# Designing a minibinder against a Methanolacinia FeoA protein

A tryptophan on a loop marks one side of the binding site on this FeoA family protein from Methanolacinia. Beside it lie arginine-bearing helices and a strand available for backbone pairing with the 78-residue minibinder. All structures and outcomes here were computed, and none has been tested experimentally.

Target sequence: MFLTELSQSERGRITMIPGWGRARQDLALRGLSEGCTVKMISAGCGPVVVEVKGITLAIGRRMAGRIRVLRIDS

Starting binder: HHKKIVTYIYEYGDVFVILDVIREGKRINLIATVISRKGRKVRSATLSSKASEKAIKETIIKLLKELGLDVDKSFFNQ

In the starting model, the binder's first strand paired with the target from Thr56 to Gly60, while its other strands faced target Trp20 and the helix running through Arg30. Every substitution was made in the binder, and each candidate was compared with the baseline, the best design up to that point.

## 1. Positions 5, 8, 10 and 40

This candidate changed isoleucine 5 to tyrosine, tyrosine 8 to leucine, tyrosine 10 to aspartate and arginine 40 to isoleucine. Tyr8 had rested on target Pro47 and Ala58, and Tyr10 on Gly60. Ile5 and Arg40 had only grazed the target.

The outcome was a large loss of predicted binding. No reliable complex emerged, perhaps because two rings had left the pairing strand at once.

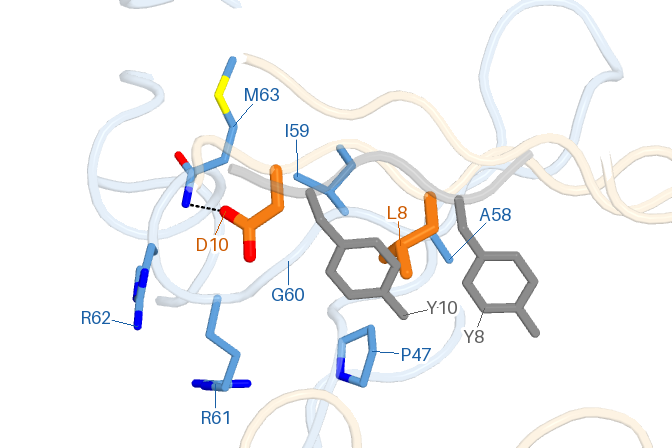
Tyrosine 8 to leucine and tyrosine 10 to aspartate near target Pro47, Ala58 and Gly60, with old side chains gray, new ones orange and target residues blue. Only one of the repeated predictions is pictured each time, with dashes for its possible hydrogen bonds; the description keeps to bonds found in a majority of the models.

## 2. Positions 9 and 20

Isoleucine 9 went to methionine and aspartate 20 to threonine. Ile9 had nestled against target Leu27, Leu57 and Met63, its backbone hydrogen-bonded to Ala58 and Gly60. Asp20 had formed a salt bridge with target Arg30.

With these introduced, the model showed looser binding and an uncertain placement. Flexible methionine may have suited the hydrophobic patch less than strand-favoring isoleucine, though the missing charge was not tested separately.

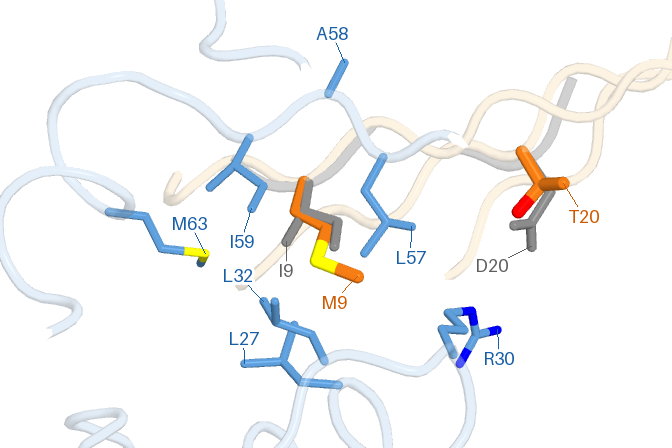
Isoleucine 9 to methionine and aspartate 20 to threonine near target Leu27, Arg30, Leu57 and Met63.

## 3. Positions 9 and 10

Isoleucine 9 became valine and tyrosine 10 became asparagine. Both belonged to the pairing strand, touching the target's hydrophobic patch and Gly60 respectively.

If these substitutions were made, binding would probably be severely compromised. The model found no dependable pose. Both replacements were smaller, which plausibly left too little nonpolar surface around the backbone hydrogen bonds.

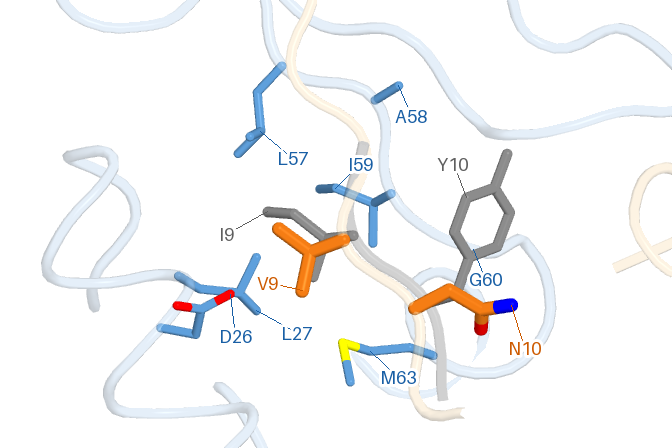
Isoleucine 9 to valine and tyrosine 10 to asparagine near target Leu27, Leu57, Gly60 and Met63.

## 4. Positions 8 and 24

This candidate changed tyrosine 8 to phenylalanine and glutamate 24 to valine. Tyr8 had lain against target Pro47 and Ala58, while Glu24 had no lasting target contact.

The outcome was a gain in predicted binding, and both substitutions entered the baseline. Phe8 kept only the Ala58 contact, and Val24 made none. Dropping a hydroxyl beside a nonpolar surface may have helped, as may valine's preference for strands.

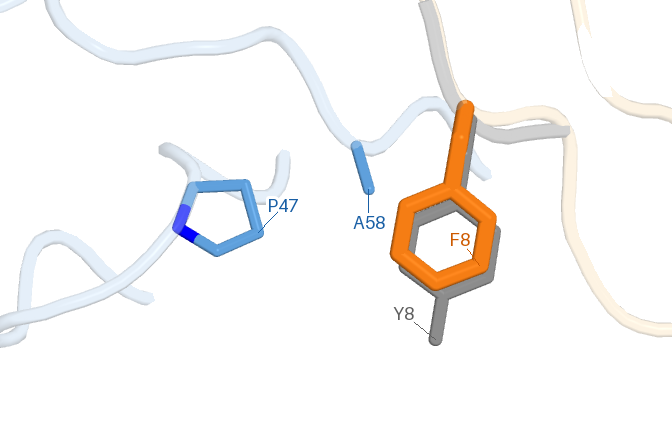
Tyrosine 8 to phenylalanine beside target Pro47 and Ala58.

## 5. Position 32

The sole substitution was alanine 32 to valine, at a third-strand position that had not touched the target.

With it introduced, the model showed tighter binding, and Val32 was carried forward. It made no target contact either, but binder Arg40 now packed against target Asp26 and formed a salt bridge with it. Binder Lys4 no longer sat near the like-charged target Arg30, and binder Val6 left target Thr56. Valine may have firmed up the sheet and adjusted how it sat.

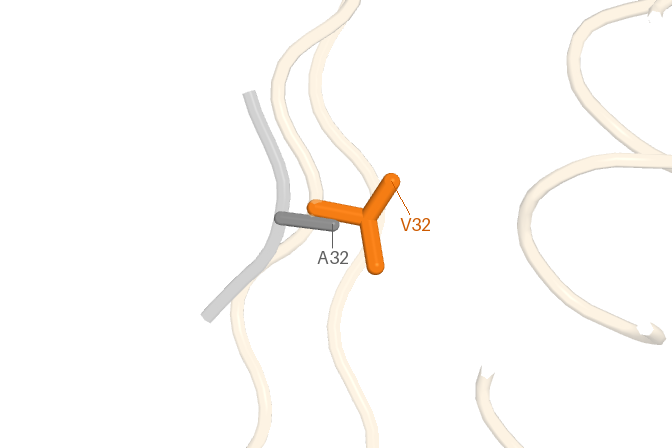
Alanine 32 to valine, with no target residue near enough to show.

## 6. Position 12

Tyrosine 12, which had just brushed target Arg62, went to phenylalanine.

If this substitution were made, binding would probably be untouched, so the baseline stood. Phe12 held no steady contact, suggesting that the hydroxyl had contributed little.

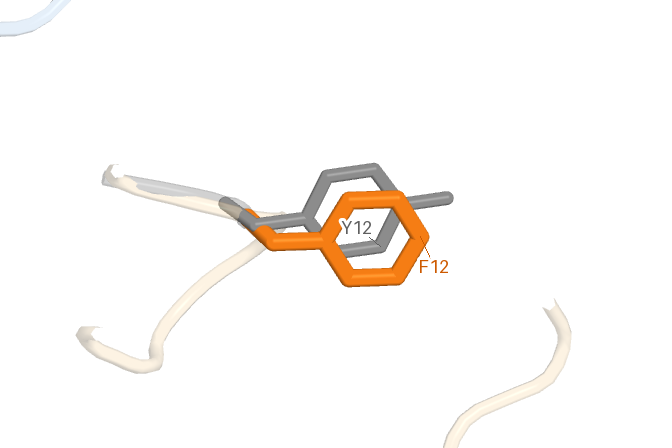
Tyrosine 12 to phenylalanine, with no target residue in range.

## 7. Positions 7, 18, 40 and 77

This candidate changed threonine 7 to leucine, isoleucine 18 to histidine, arginine 40 to tyrosine and asparagine 77 to isoleucine. On the target, Thr7 had touched Leu57 and paired with Ala58, Ile18 had lain on Asp26 and Arg30, and Arg40 had touched Arg22 and bridged to Asp26. Asn77 had no contact.

The outcome was a large loss of predicted binding. Leu7 added contact with target Arg30 and His18 hydrogen-bonded to it, while Tyr40 kept only Arg22. Losing both the packing and the salt bridge at target Asp26 may have outweighed the additions.

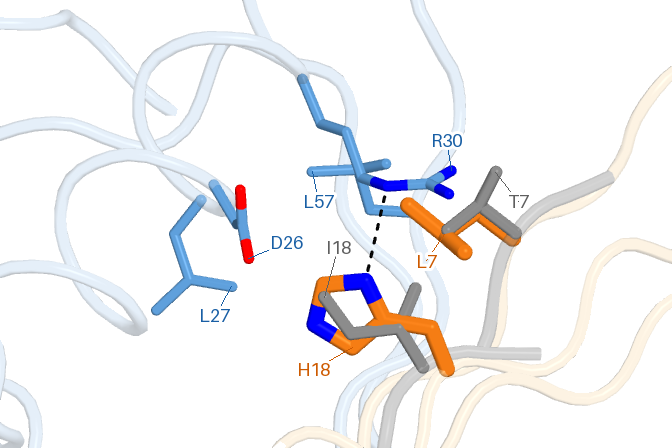
Threonine 7 to leucine and isoleucine 18 to histidine near target Asp26, Arg30 and Leu57.

## 8. Positions 21 and 35

Valine 21 became isoleucine and isoleucine 35 became valine. Only Ile35 had met the target, at Arg22, Ala23 and Asp26.

With these introduced, the model showed steady binding, and neither was kept. Val35 reached the same residues, so a slightly smaller branched side chain apparently sufficed.

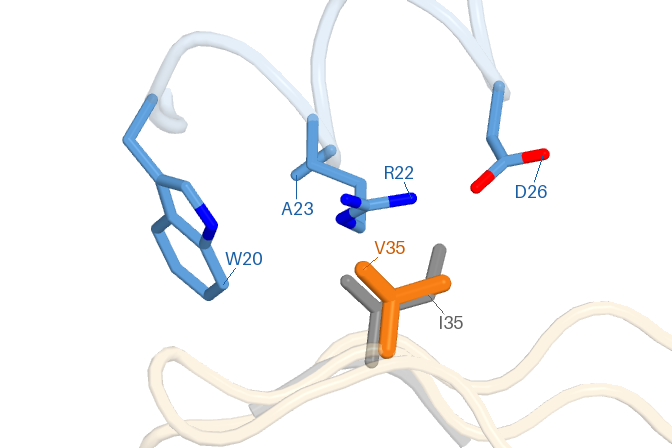
Isoleucine 35 to valine against target Arg22, Ala23 and Asp26.

## 9. Positions 7, 11, 16 and 35

The substitutions were threonine 7 to methionine, glutamate 11 to arginine, phenylalanine 16 to leucine and isoleucine 35 to alanine. Thr7 had paired with the target strand, and Ile35 had rested on the helix. Glu11 had bridged to target Arg66, while Phe16 had spanned target Pro18, Gly19, Trp20, Ala23 and Met63.

If these were made, binding would probably be badly compromised. No trustworthy pose remained. Placing a positive charge by target Arg66 and shrinking two hydrophobic side chains were both plausible causes.

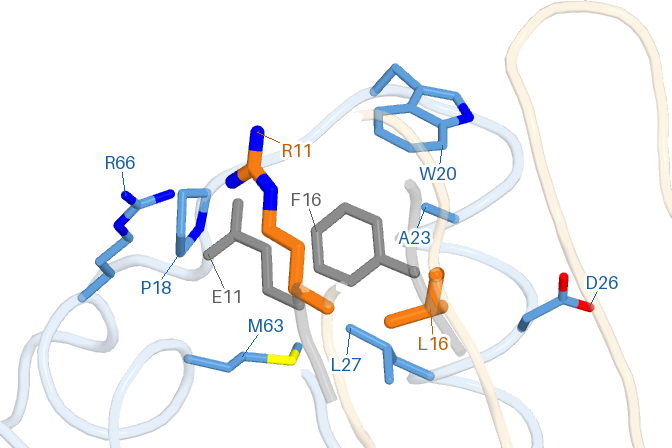
Phenylalanine 16 to leucine and glutamate 11 to arginine near target Trp20, Met63 and Arg66.

## 10. Positions 8, 9, 16 and 37

This candidate changed phenylalanine 8 to tyrosine, isoleucine 9 to tyrosine, phenylalanine 16 to leucine and arginine 37 to methionine. Phe8 had touched target Ala58, Ile9 and Phe16 had flanked target Met63, and Arg37 had leaned on target Trp20.

The outcome was a large loss of predicted binding, with no settled placement. Tyrosine may have crowded the space at position 9, while leucine could not supply a ring's broad face at 16.

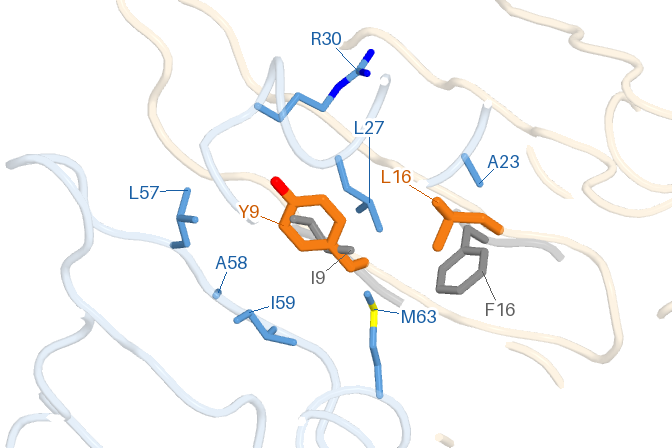
Isoleucine 9 to tyrosine and phenylalanine 16 to leucine near target Ala23, Leu27, Leu57 and Met63.

## 11. Positions 2, 15, 16 and 39

Histidine 2 went to asparagine, valine 15 to arginine, phenylalanine 16 to arginine and glycine 39 to glutamate. Phe16 had packed between the target's Trp20 loop and Met63. Val15 and Gly39 had skimmed target Trp20 and Arg22 respectively, and His2 had no contact.

With these introduced, the model showed much looser binding. Arg16 hydrogen-bonded to the target backbone at Pro18 and Ala23 and touched Leu27 and Met63, but no longer lay against Trp20. The new bonds probably did not repay putting a charge in a hydrophobic site.

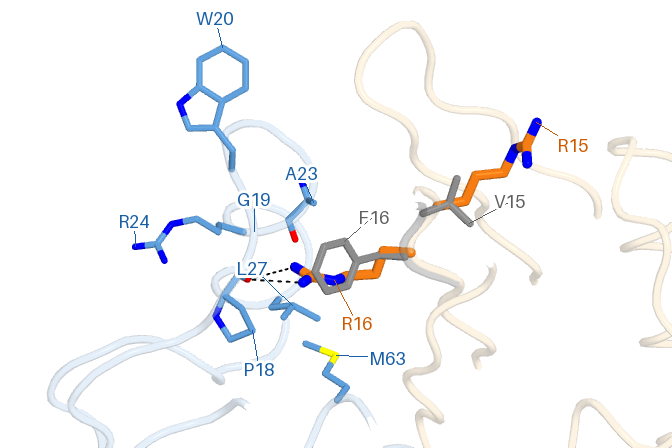
Phenylalanine 16 and valine 15, each to arginine, near target Pro18, Trp20, Ala23 and Met63.

## 12. Positions 8 and 20

Phenylalanine 8 became methionine and aspartate 20 became serine. They had respectively touched target Ala58 and bridged to target Arg30.

If these were made, binding would probably be about the same, and the baseline stood. Met8 still covered Ala58, while Ser20 made no contact. Neither the ring nor this salt bridge appeared essential.

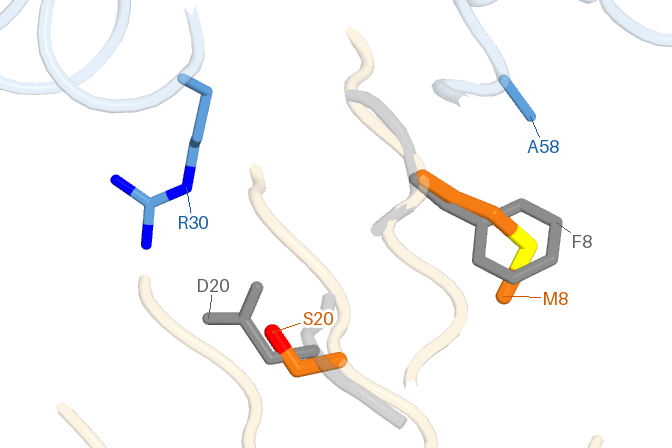
Phenylalanine 8 to methionine and aspartate 20 to serine near target Ala58 and Arg30.

## 13. Positions 7, 8, 15 and 54

This candidate changed threonine 7 to isoleucine, phenylalanine 8 to tyrosine, valine 15 to asparagine and lysine 54 to serine. Thr7 and Phe8 had lain along target Leu57 and Ala58, Val15 had grazed target Trp20, and Lys54 had no contact.

The outcome was a large loss of predicted binding. Ile7 added contacts with target Arg30, Ile55 and Thr56, but binder Arg37 left target Trp20 and approached the like-charged Arg66. The larger side chain at 7 may have shifted the binder unfavorably.

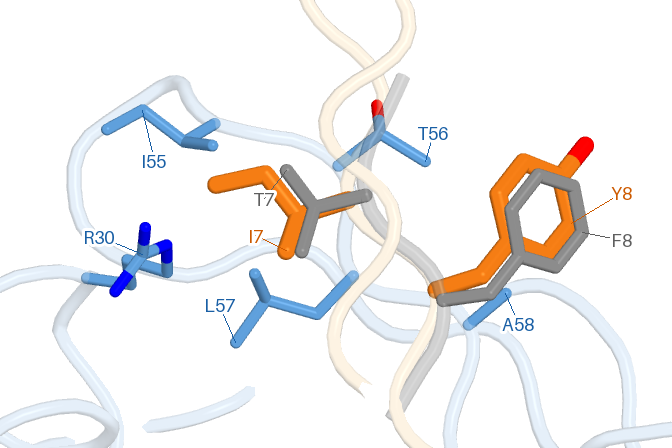
Threonine 7 to isoleucine and phenylalanine 8 to tyrosine near target Arg30 and the strand from Ile55 to Ala58.

## 14. Positions 1, 6, 20 and 70

The substitutions were histidine 1 to aspartate, valine 6 to isoleucine, aspartate 20 to glutamate and aspartate 70 to lysine. Only Asp20 had engaged the target, through Arg30.

With these introduced, the model showed tighter binding, and all four joined the baseline. Glu20 kept the salt bridge, and the others made no contact. Glutamate's longer reach or better fit to a strand may have helped, but the contacts did not explain the gain.

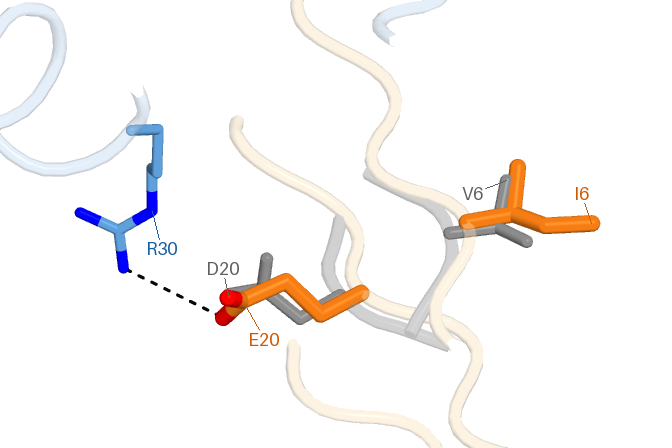
Aspartate 20 to glutamate and valine 6 to isoleucine, with target Arg30.

## 15. Position 31

Isoleucine 31, on the third strand and without steady target contact, went to glutamate.

If this substitution were made, binding would probably be unaffected, so it was not kept. Glu31 formed no salt bridge with nearby target Arg30.

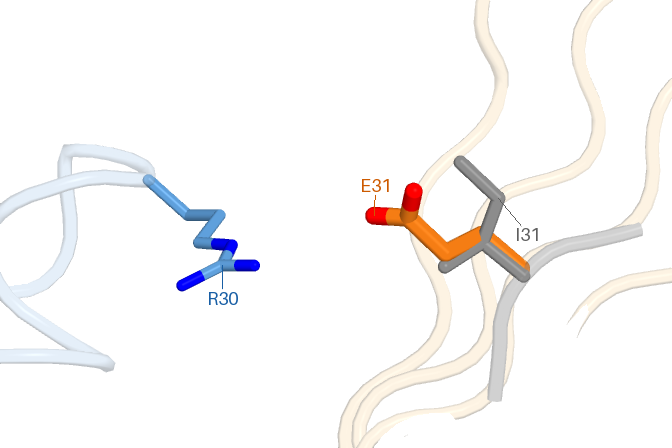
Isoleucine 31 to glutamate near target Arg30.

## 16. Position 15

Valine 15, which had no lasting target contact in this baseline, became asparagine.

The outcome was no real change in predicted binding, and valine stayed. Asn15 made no contact, suggesting that it had not by itself caused the loss in candidate 13.

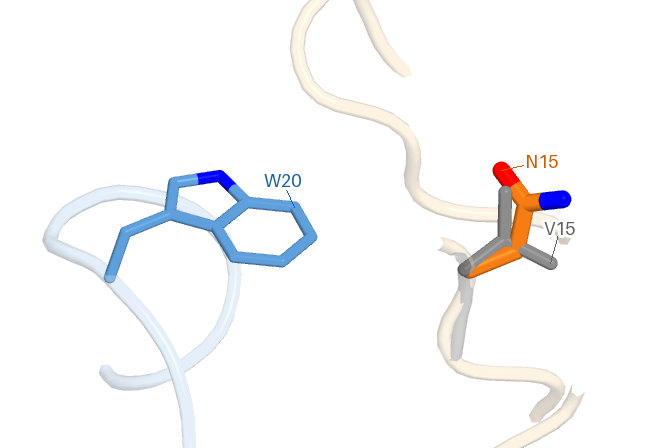
Valine 15 to asparagine near target Trp20.

## 17. Positions 4 and 57

This candidate changed lysine 4 to glutamate and lysine 57 to isoleucine. Neither lysine had touched the target.

With these introduced, the model showed steady binding, and the baseline stood. Both replacements stayed off the interface, where reducing positive charge seemed to matter little.

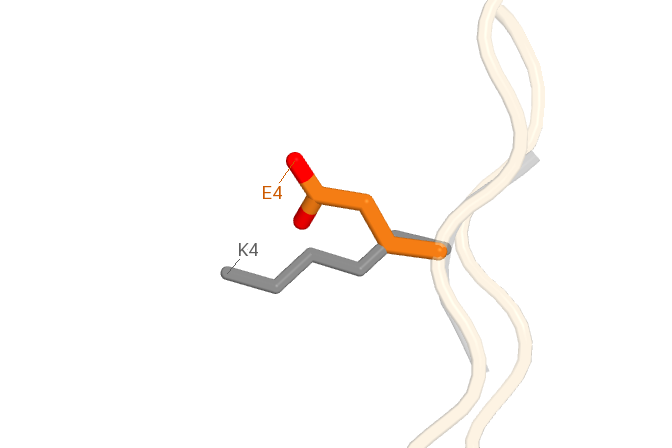
Lysine 4 to glutamate, with no target residue close by.

## 18. Position 69

Leucine 69, a loop residue without target contact, went to isoleucine.

If this substitution were made, binding would probably be untouched, and it was left out. Ile69 likewise stayed clear of the target.

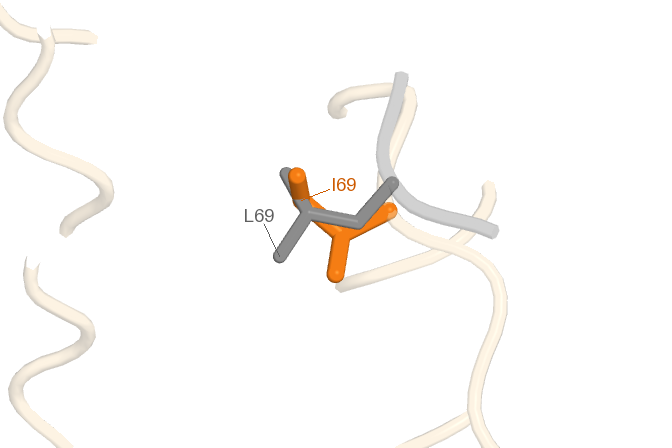
Leucine 69 to isoleucine, with no target residue within view.

## 19. Positions 7, 10, 36 and 78

The substitutions were threonine 7 to valine, tyrosine 10 to leucine, serine 36 to aspartate and glutamine 78 to lysine. Thr7 had paired with the target strand, and Tyr10 had covered target Pro47 and Gly60. Ser36 had brushed target Trp20, and Gln78 the area around target Arg61.

The outcome was a large loss of predicted binding, with no reliable pose. As in candidates 1 and 3, the ring at 10 was gone, suggesting that its flat face suited target Gly60, though it was never changed alone.

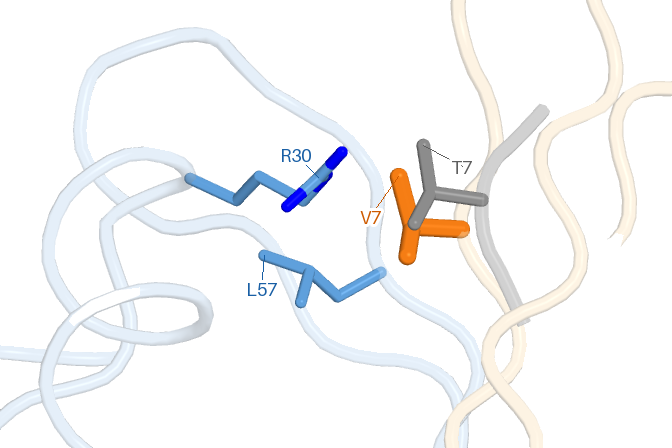
Threonine 7 to valine near target Arg30 and Leu57.

## The best design

Candidate 14 was the best overall, with a confidently modelled interface and far better predicted binding than the start. It carried Asp1, Ile6, Phe8, Glu20, Val24, Val32 and Lys70.

Final binder: DHKKIITFIYEYGDVFVILEVIRVGKRINLIVTVISRKGRKVRSATLSSKASEKAIKETIIKLLKELGLKVDKSFFNQ

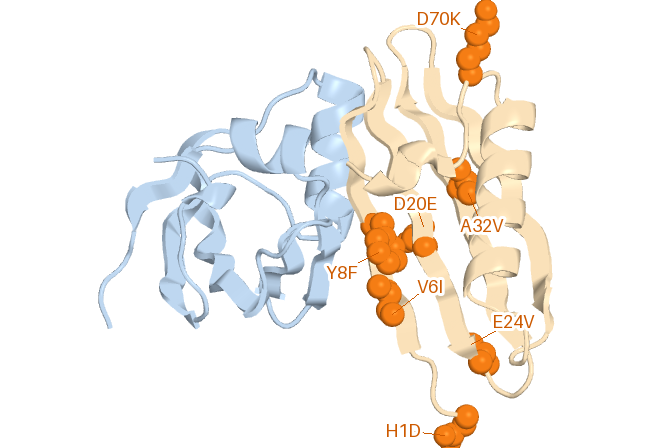
The whole final complex, with the target pale blue, the binder pale orange and side chains that differ from the start as orange spheres.

## What this target wants

The predictions favored a binder strand paired with target Ala58 and Gly60, carrying threonine at 7, a nonpolar residue such as phenylalanine at 8, isoleucine at 9 and tyrosine at 10. They also favored Phe16 between target Trp20 and Met63, Arg37 against that tryptophan, and branched hydrophobic residues at 18 and 35 on the target helix.

Around this center, the preferred charges were binder Glu11 by target Arg66, binder Arg40 by target Asp26 and, less essentially, binder Glu20 by target Arg30. Valine at 32 helped without touching the target.

The predictions argued against replacing binder Thr7, Ile9, Tyr10 or Phe16, and against positive charge near target Arg66. Those cautions came from combined substitutions, so the cost of each remained uncertain.